# Nanobody recognition of a nucleoside diphosphate kinase

The target is nucleoside diphosphate kinase from Desulforapulum autotrophicum.

Target sequence: MERTLSIIKPDGVKKNLIGEVVKRFQDQGIHIAALKMMQLTQKQAQGFYAVHRERPFFNSLTEFMTSGPIVVMVLEGDDVIAKNRKLMGATNFKEAEEGTIRRDFATDIEKNVVHGSDAPETAAFEIGYFFNDMEIVG

Starting nanobody, numbered sequentially along its chain: QVQLVETGGGLVQPGGSLKLSCAASGSPVTYYIMGWYRQAPGKQRELVATMAYSGSTTSEDSVKGRFTISRDNAKNTVYLQMNSLKPEDTAVYYCNAVSDESPLYDYWGQGTQVTVSS

Predicted structure:
Amino acid sequence: MERTLSIIKPDGVKKNLIGEVVKRFQDQGIHIAALKMMQLTQKQAQGFYAVHRERPFFNSLTEFMTSGPIVVMVLEGDDVIAKNRKLMGATNFKEAEEGTIRRDFATDIEKNVVHGSDAPETAAFEIGYFFNDMEIVG
Amino acid sequence: QVQLVETGGGLVQPGGSLKLSCAASGSPVTYYIMGWYRQAPGKQRELVATMAYSGSTTSEDSVKGRFTISRDNAKNTVYLQMNSLKPEDTAVYYCNAVSDESPLYDYWGQGTQVTVSS
Repeated sequence: MERTLSIIKPDGVKKNLIGEVVKRFQDQGIHIAALKMMQLTQKQAQGFYAVHRERPFFNSLTEFMTSGPIVVMVLEGDDVIAKNRKLMGATNFKEAEEGTIRRDFATDIEKNVVHGSDAPETAAFEIGYFFNDMEIVG
Repeated sequence: QVQLVETGGGLVQPGGSLKLSCAASGSPVTYYIMGWYRQAPGKQRELVATMAYSGSTTSEDSVKGRFTISRDNAKNTVYLQMNSLKPEDTAVYYCNAVSDESPLYDYWGQGTQVTVSS
């Protein structure tokens, strides 16, 4: 069973979208195997995005991701990486397809509501970054 | 994950033009910051042009006004239009895709050779 990491970003939490996002996953038959709310420290955000340390967006991204609580989830299902990314929509919300989370709720390219893993290898890294095995209840 | 394949390199005379293509598969290019880099023999790989998520483009000073990055979302392809080519533009050109949703690594193509010679 494939797994992916989903994050409701600080803007999604502030907009009261936790319920909406979870509903969209469950409406598509996606199983939520783990879910928690947390506040990232700057070190935790910088560690997660470390490969991008030299990119122009690194400082603003890590400042944004630490600007408030997030909800992290392990999603599980057939082709769940692709399914989640389709539900999320394109990174630029103005180019996101109708009915996607970003098209419906994002108002900014960086503050774009949700994160989802883009590949199986990155999903494995991301899940291990946020959850130990006991926290993934299945 | 995204896979990138560059095409369109070749031999061209100084002052000539060339258009490079970067065909993407596995994921839409609209999910990434797309870029072109180049590496001349014995040199470090250097940024040439980028396209931000917004579609805004930037070119480095050494190629500004001569090279233009563009995107065709329907073909899932990014281009580099190179005009007024100079011998110093000789290099292997690489397509690059970057996303905050890819925290382990960037994605790179295999490169295409551009040679500008009299």

All structures and binding changes here are computational predictions, not measurements.

## The middle of CDR3

The first mutant combines S102R and L104I in the binder's CDR3. S102 hydrogen-bonds to the target's D118 and, through its backbone, to H52, while L104 lies against E121, T122 and F125. This variant is dropped, as it is predicted to bind worse than the starting design. It has no reliable modelled pose, so neither replacement can be singled out.

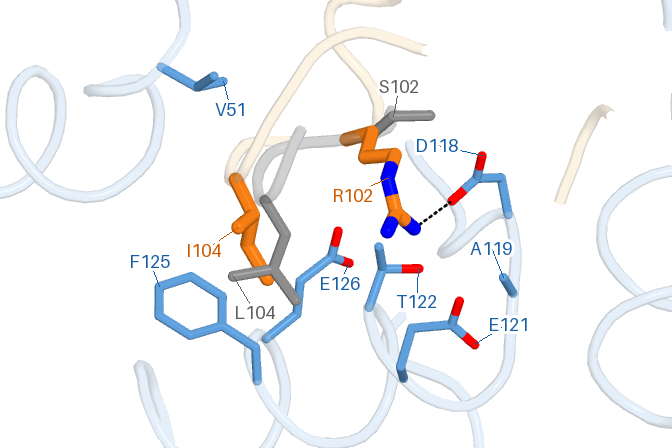
S102R and L104I near target D118, E121, T122 and F125, with old side chains gray, new ones orange and target residues blue. Each close-up shows one of several predicted models, with close polar atoms joined by dashes; the text follows the consensus of the predictions, so the two can differ.

The next mutant pairs D100E with Y105R. Binder D100 forms a salt bridge with the target's K9 and touches L61; Y105 rests on E121 and hydrogen-bonds to it. By the model's reckoning, this is a stronger binder, and it becomes the best design so far. E100 keeps the aspartate's contacts, while R105 makes a salt bridge with E121. The new charge pair is a plausible cause, though this mutant cannot separate the replacements.

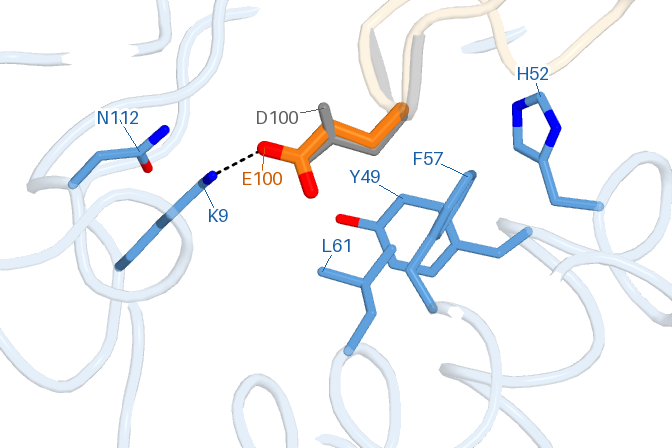
D100E among target K9, H52, F57 and L61.

S102D replaces the binder serine that bonds to the target's H52 and D118. Predicted affinity sinks far below that of the best design so far. The backbone bond survives, but the new carboxylate sits close to that of D118, and binder Y32 and Y107 also lose contacts with D118. Repulsion between like charges probably unsettles the whole cluster.

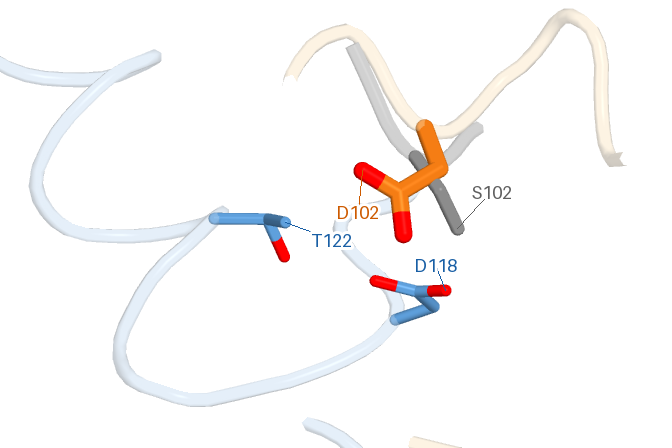
S102D beside target D118 and T122.

## CDR1 and the tip of CDR3

Y31F removes a hydroxyl from CDR1. Binder Y31 hydrogen-bonds to the backbone of the target's R85, lies across R85, G89 and A90, and bonds through its own backbone to T91. The replacement strengthens the modelled association and is carried forward. F31 keeps the ring contacts and the T91 bond, although binder E100 loses its bridge to K9. The hydroxyl may not repay the cost of shedding water, but the contacts alone do not explain the gain.

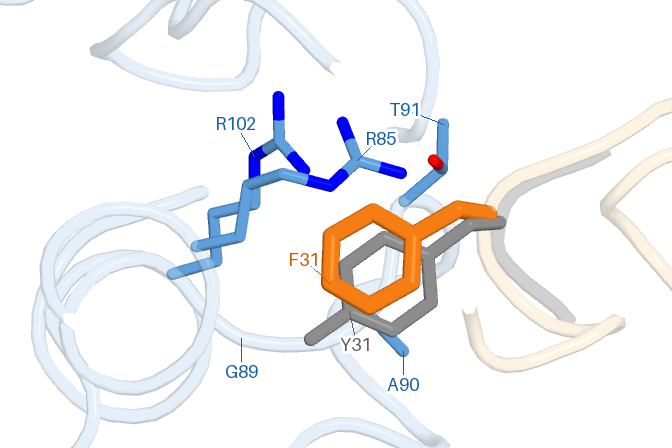
Y31F against target R85, G89, A90 and T91.

P103R replaces a CDR3 proline that nestles against the target's F48, F125 and E126. The mutant is set aside, with weaker binding predicted. Arginine reaches Y49 and forms a salt bridge with E126, but binder Y32 loses its bond to D118, V98 leaves F57 and L104 leaves T122. Fitting so long a side chain may cost more than the bridge returns.

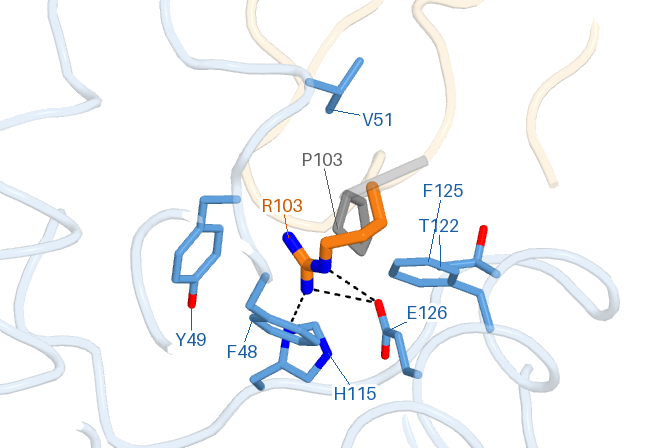
P103R among target F48, Y49, F125 and E126.

F31L and Y107F come together. Binder F31 covers the target's R85, G89 and A90, while Y107, in CDR3, leans on D118 and hydrogen-bonds to it. The model rates this mutant a much weaker binder than the best design so far. It yields no trustworthy pose, so the loss of the ring at 31, the hydroxyl at 107, or both could be responsible.

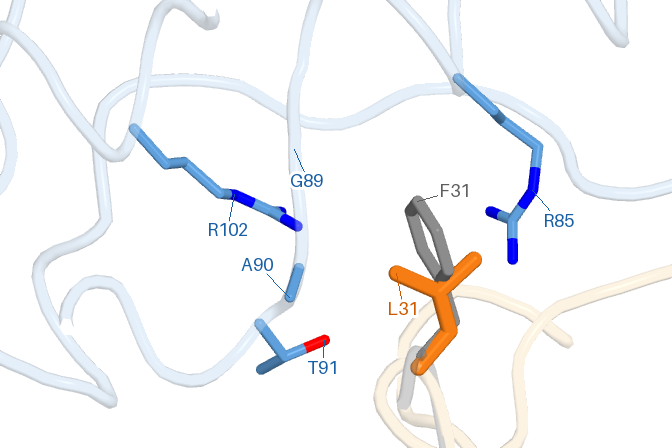
F31L near target R85, G89, A90 and T91.

## Contacts with target T91, R55 and E121

The next replacements are Y53T and D106Y. Binder Y53, in CDR2, touches the target's T91 and I109 and makes a backbone hydrogen bond to N92; D106, in CDR3, forms a salt bridge with R55. Predicted affinity falls below that of the best design so far. T53 retains only T91. Y106 lies against H52 and R55 and bonds to the V51 backbone, but has no charge to offer. Either the smaller surface at 53 or the missing bridge could account for the decline.

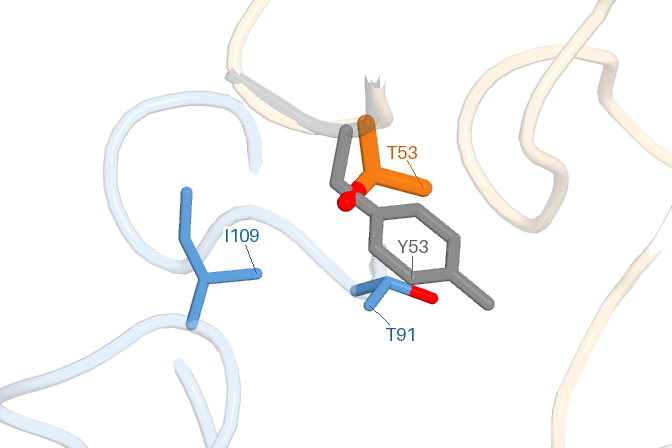
Y53T beside target T91 and I109.

V98Q and R105N both alter CDR3, where V98 touches the target's R55 and F57, and R105 pairs with E121. Together they weaken the computed association. Q98 gains a hydrogen bond to R55 but leaves F57, N105 scarcely reaches E121, and binder P103 slips off F48. The new bond apparently cannot offset the lost packing and charge pairing.

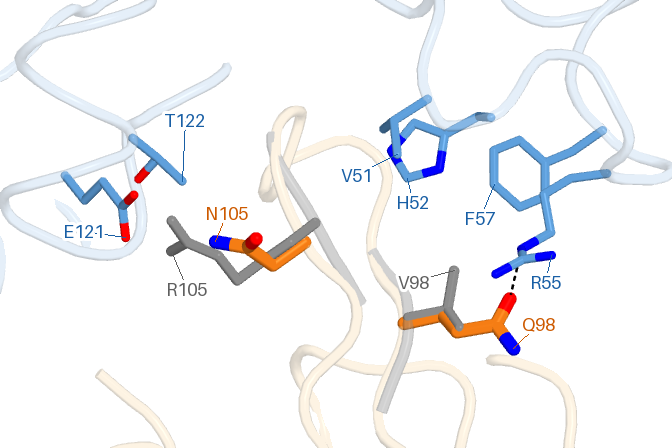
V98Q and R105N near target R55, F57 and E121.

R105Y restores the original tyrosine in place of the arginine that bridges to the target's E121. This mutant is expected to bind worse and is discarded. Y105 again rests on E121 and hydrogen-bonds to it. With position 105 now isolated, a positive charge appears to suit this glutamate better than a neutral donor does, which supports Y105R as a source of the earlier gain.

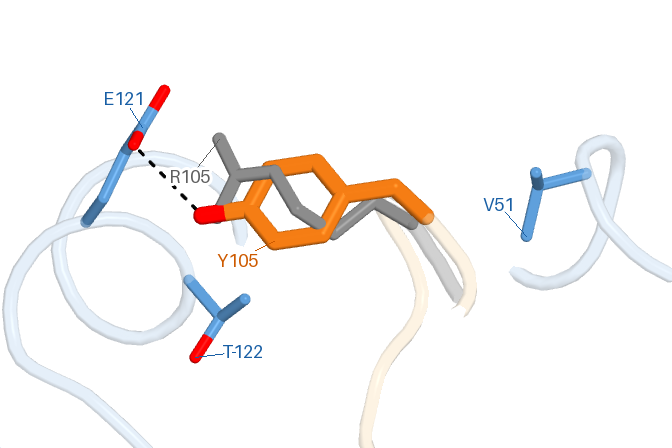
R105Y beside target V51, E121 and T122.

## Around target D118 and F48

S102T adds a methyl group to the binder serine that bonds to the target's H52 and D118. By the model's reckoning, it binds less well than the best design so far. The backbone bond to H52 remains, but the D118 bond goes, even as binder E100 gains contacts with K9 and N112. Branching probably turns the hydroxyl away. Together with the aspartate and arginine mutants, this suggests a site that needs a very small donor.

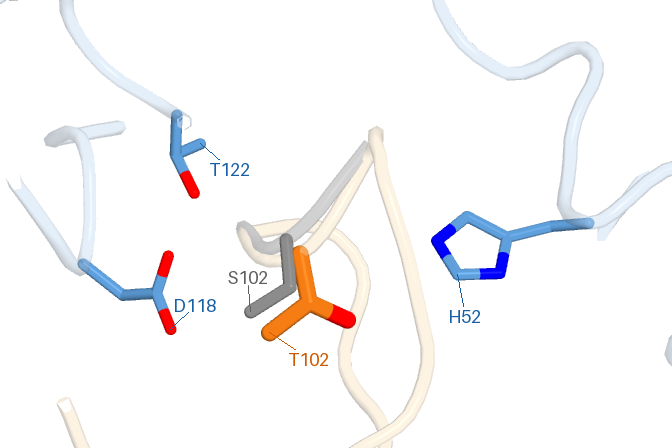
S102T near target H52, D118 and T122.

Y32F removes the CDR1 hydroxyl that hydrogen-bonds to the target's D118. Predicted affinity drops steeply. F32 merely grazes R85, binder Y107 no longer leans on D118, and P103 loses F48; a backbone bond between binder Q1 and D118 does not compensate. Unlike its neighbor at 31, this tyrosine seems to need its hydroxyl, perhaps because the partner is a charged carboxylate.

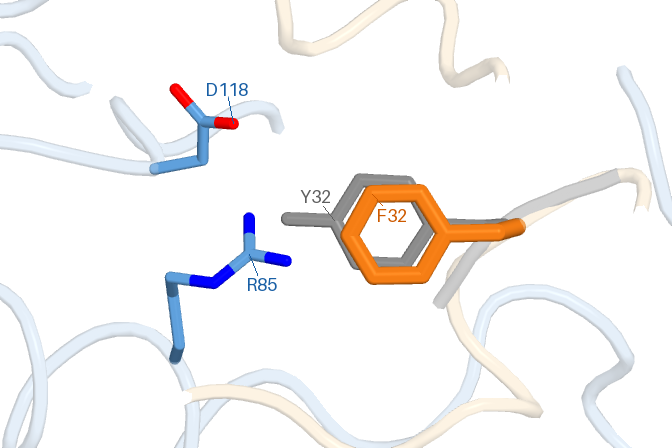
Y32F near target R85 and D118.

Y32D and P103L replace that same D118-bonded tyrosine and the proline lying against the target's F48, F125 and E126. The pair weakens the modelled association. D32 touches F57 instead of D118, and binder F31 loses R85 and G89, as though CDR1 has shifted. L103 keeps the proline's contacts and adds Y49. The lost D118 bond is a likely contributor, but leucine's own effect remains unknown.

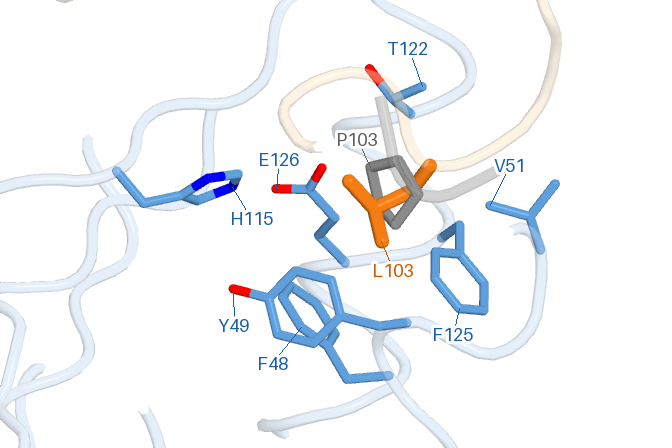
P103L among target F48, Y49, F125 and E126.

P103T puts threonine in place of the binder proline against the target's F48, F125 and E126. This mutant is a keeper, predicted to bind far better than the best design so far. T103 retains those contacts, adds Y49 and hydrogen-bonds to E126. Binder E100 regains K9 and makes a backbone bond to H52, though V98 leaves F57. Arginine and leucine also reached Y49, so the advantage probably lies in combining compactness with a hydroxyl for E126.

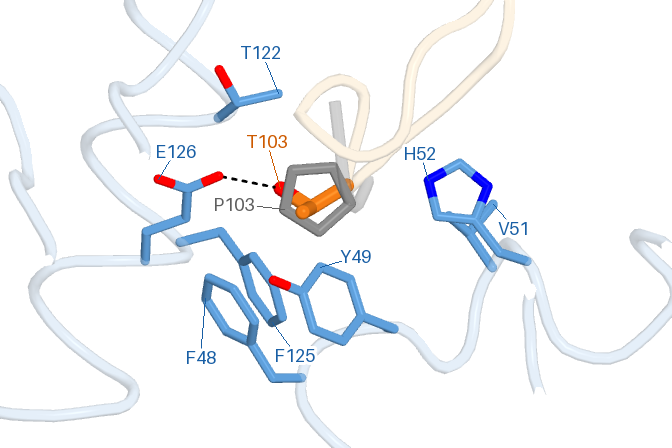
P103T among target F48, Y49, F125 and E126.

## Near target F57 and K9

T30S and I33V each trim a carbon from CDR1. Binder T30 shares a backbone-to-backbone hydrogen bond with the target's T91, and I33 touches F57. The model judges the mutant a weaker binder than the best design so far. S30 only brushes A90, T91, N92 and E95, and V33 finds no lasting partner. Both positions lose their hold, so the decline cannot be assigned to one.

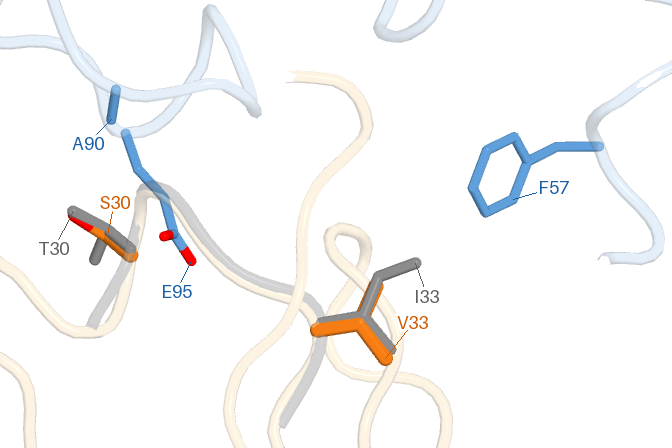
T30S and I33V near target F57, A90 and E95.

E100D shortens the binder glutamate that bridges to the target's K9, touches L61 and bonds through its backbone to H52. Affinity probably stays about level, and E100 is retained. D100 loses the H52 bond but keeps K9 and L61. Either acid seems to serve, which again points to Y105R as the useful half of the earlier pair.

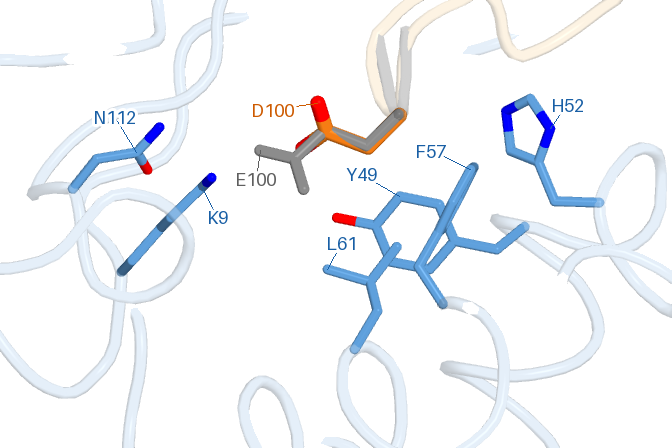
E100D among target K9, H52, F57 and L61.

## What the target wants

The best design overall carries Y31F, D100E, P103T and Y105R, and is predicted to bind far better than the start, with a confidently modelled interface.

Final sequence: QVQLVETGGGLVQPGGSLKLSCAASGSPVTFYIMGWYRQAPGKQRELVATMAYSGSTTSEDSVKGRFTISRDNAKNTVYLQMNSLKPEDTAVYYCNAVSEESTLRDYWGQGTQVTVSS

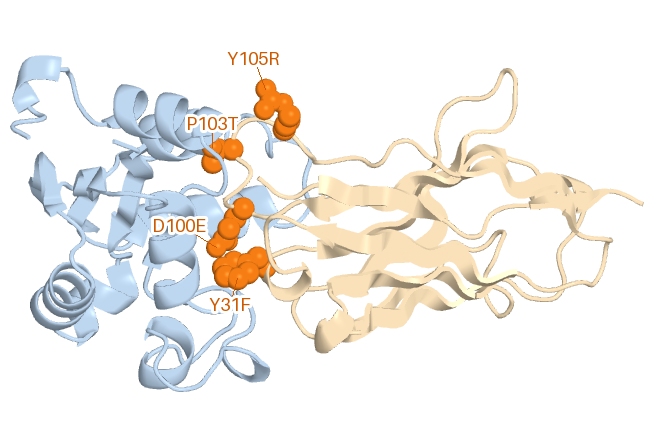
The whole final complex, with the target pale blue, the binder pale orange and side chains that differ from the start as orange spheres.

CDR3 and CDR1 carry most of the interface. The predictions favor a compact, hydroxyl-bearing threonine at binder position 103, between the target's aromatic rings and E126, and arginine at 105 opposite E121. At 31 they prefer phenylalanine over tyrosine against R85, G89 and A90. The target's D118 appears to want neutral hydrogen-bond donors, notably Y32 and S102, with Y107 alongside.

Position 100 accepts either acid facing the target's K9. Binder E101 bridges to the target's R85 and R102, and binder R71 to E95, though neither was varied. Binder T30, I33, Y53, V98, L104, D106 and Y107 were changed only in paired mutants, all predicted to bind worse, so keeping them is a cautious choice.

The predictions argue against a negative charge or extra bulk at 102, removing the hydroxyl at 32, a long arginine at 103, and giving up the positive charge at 105.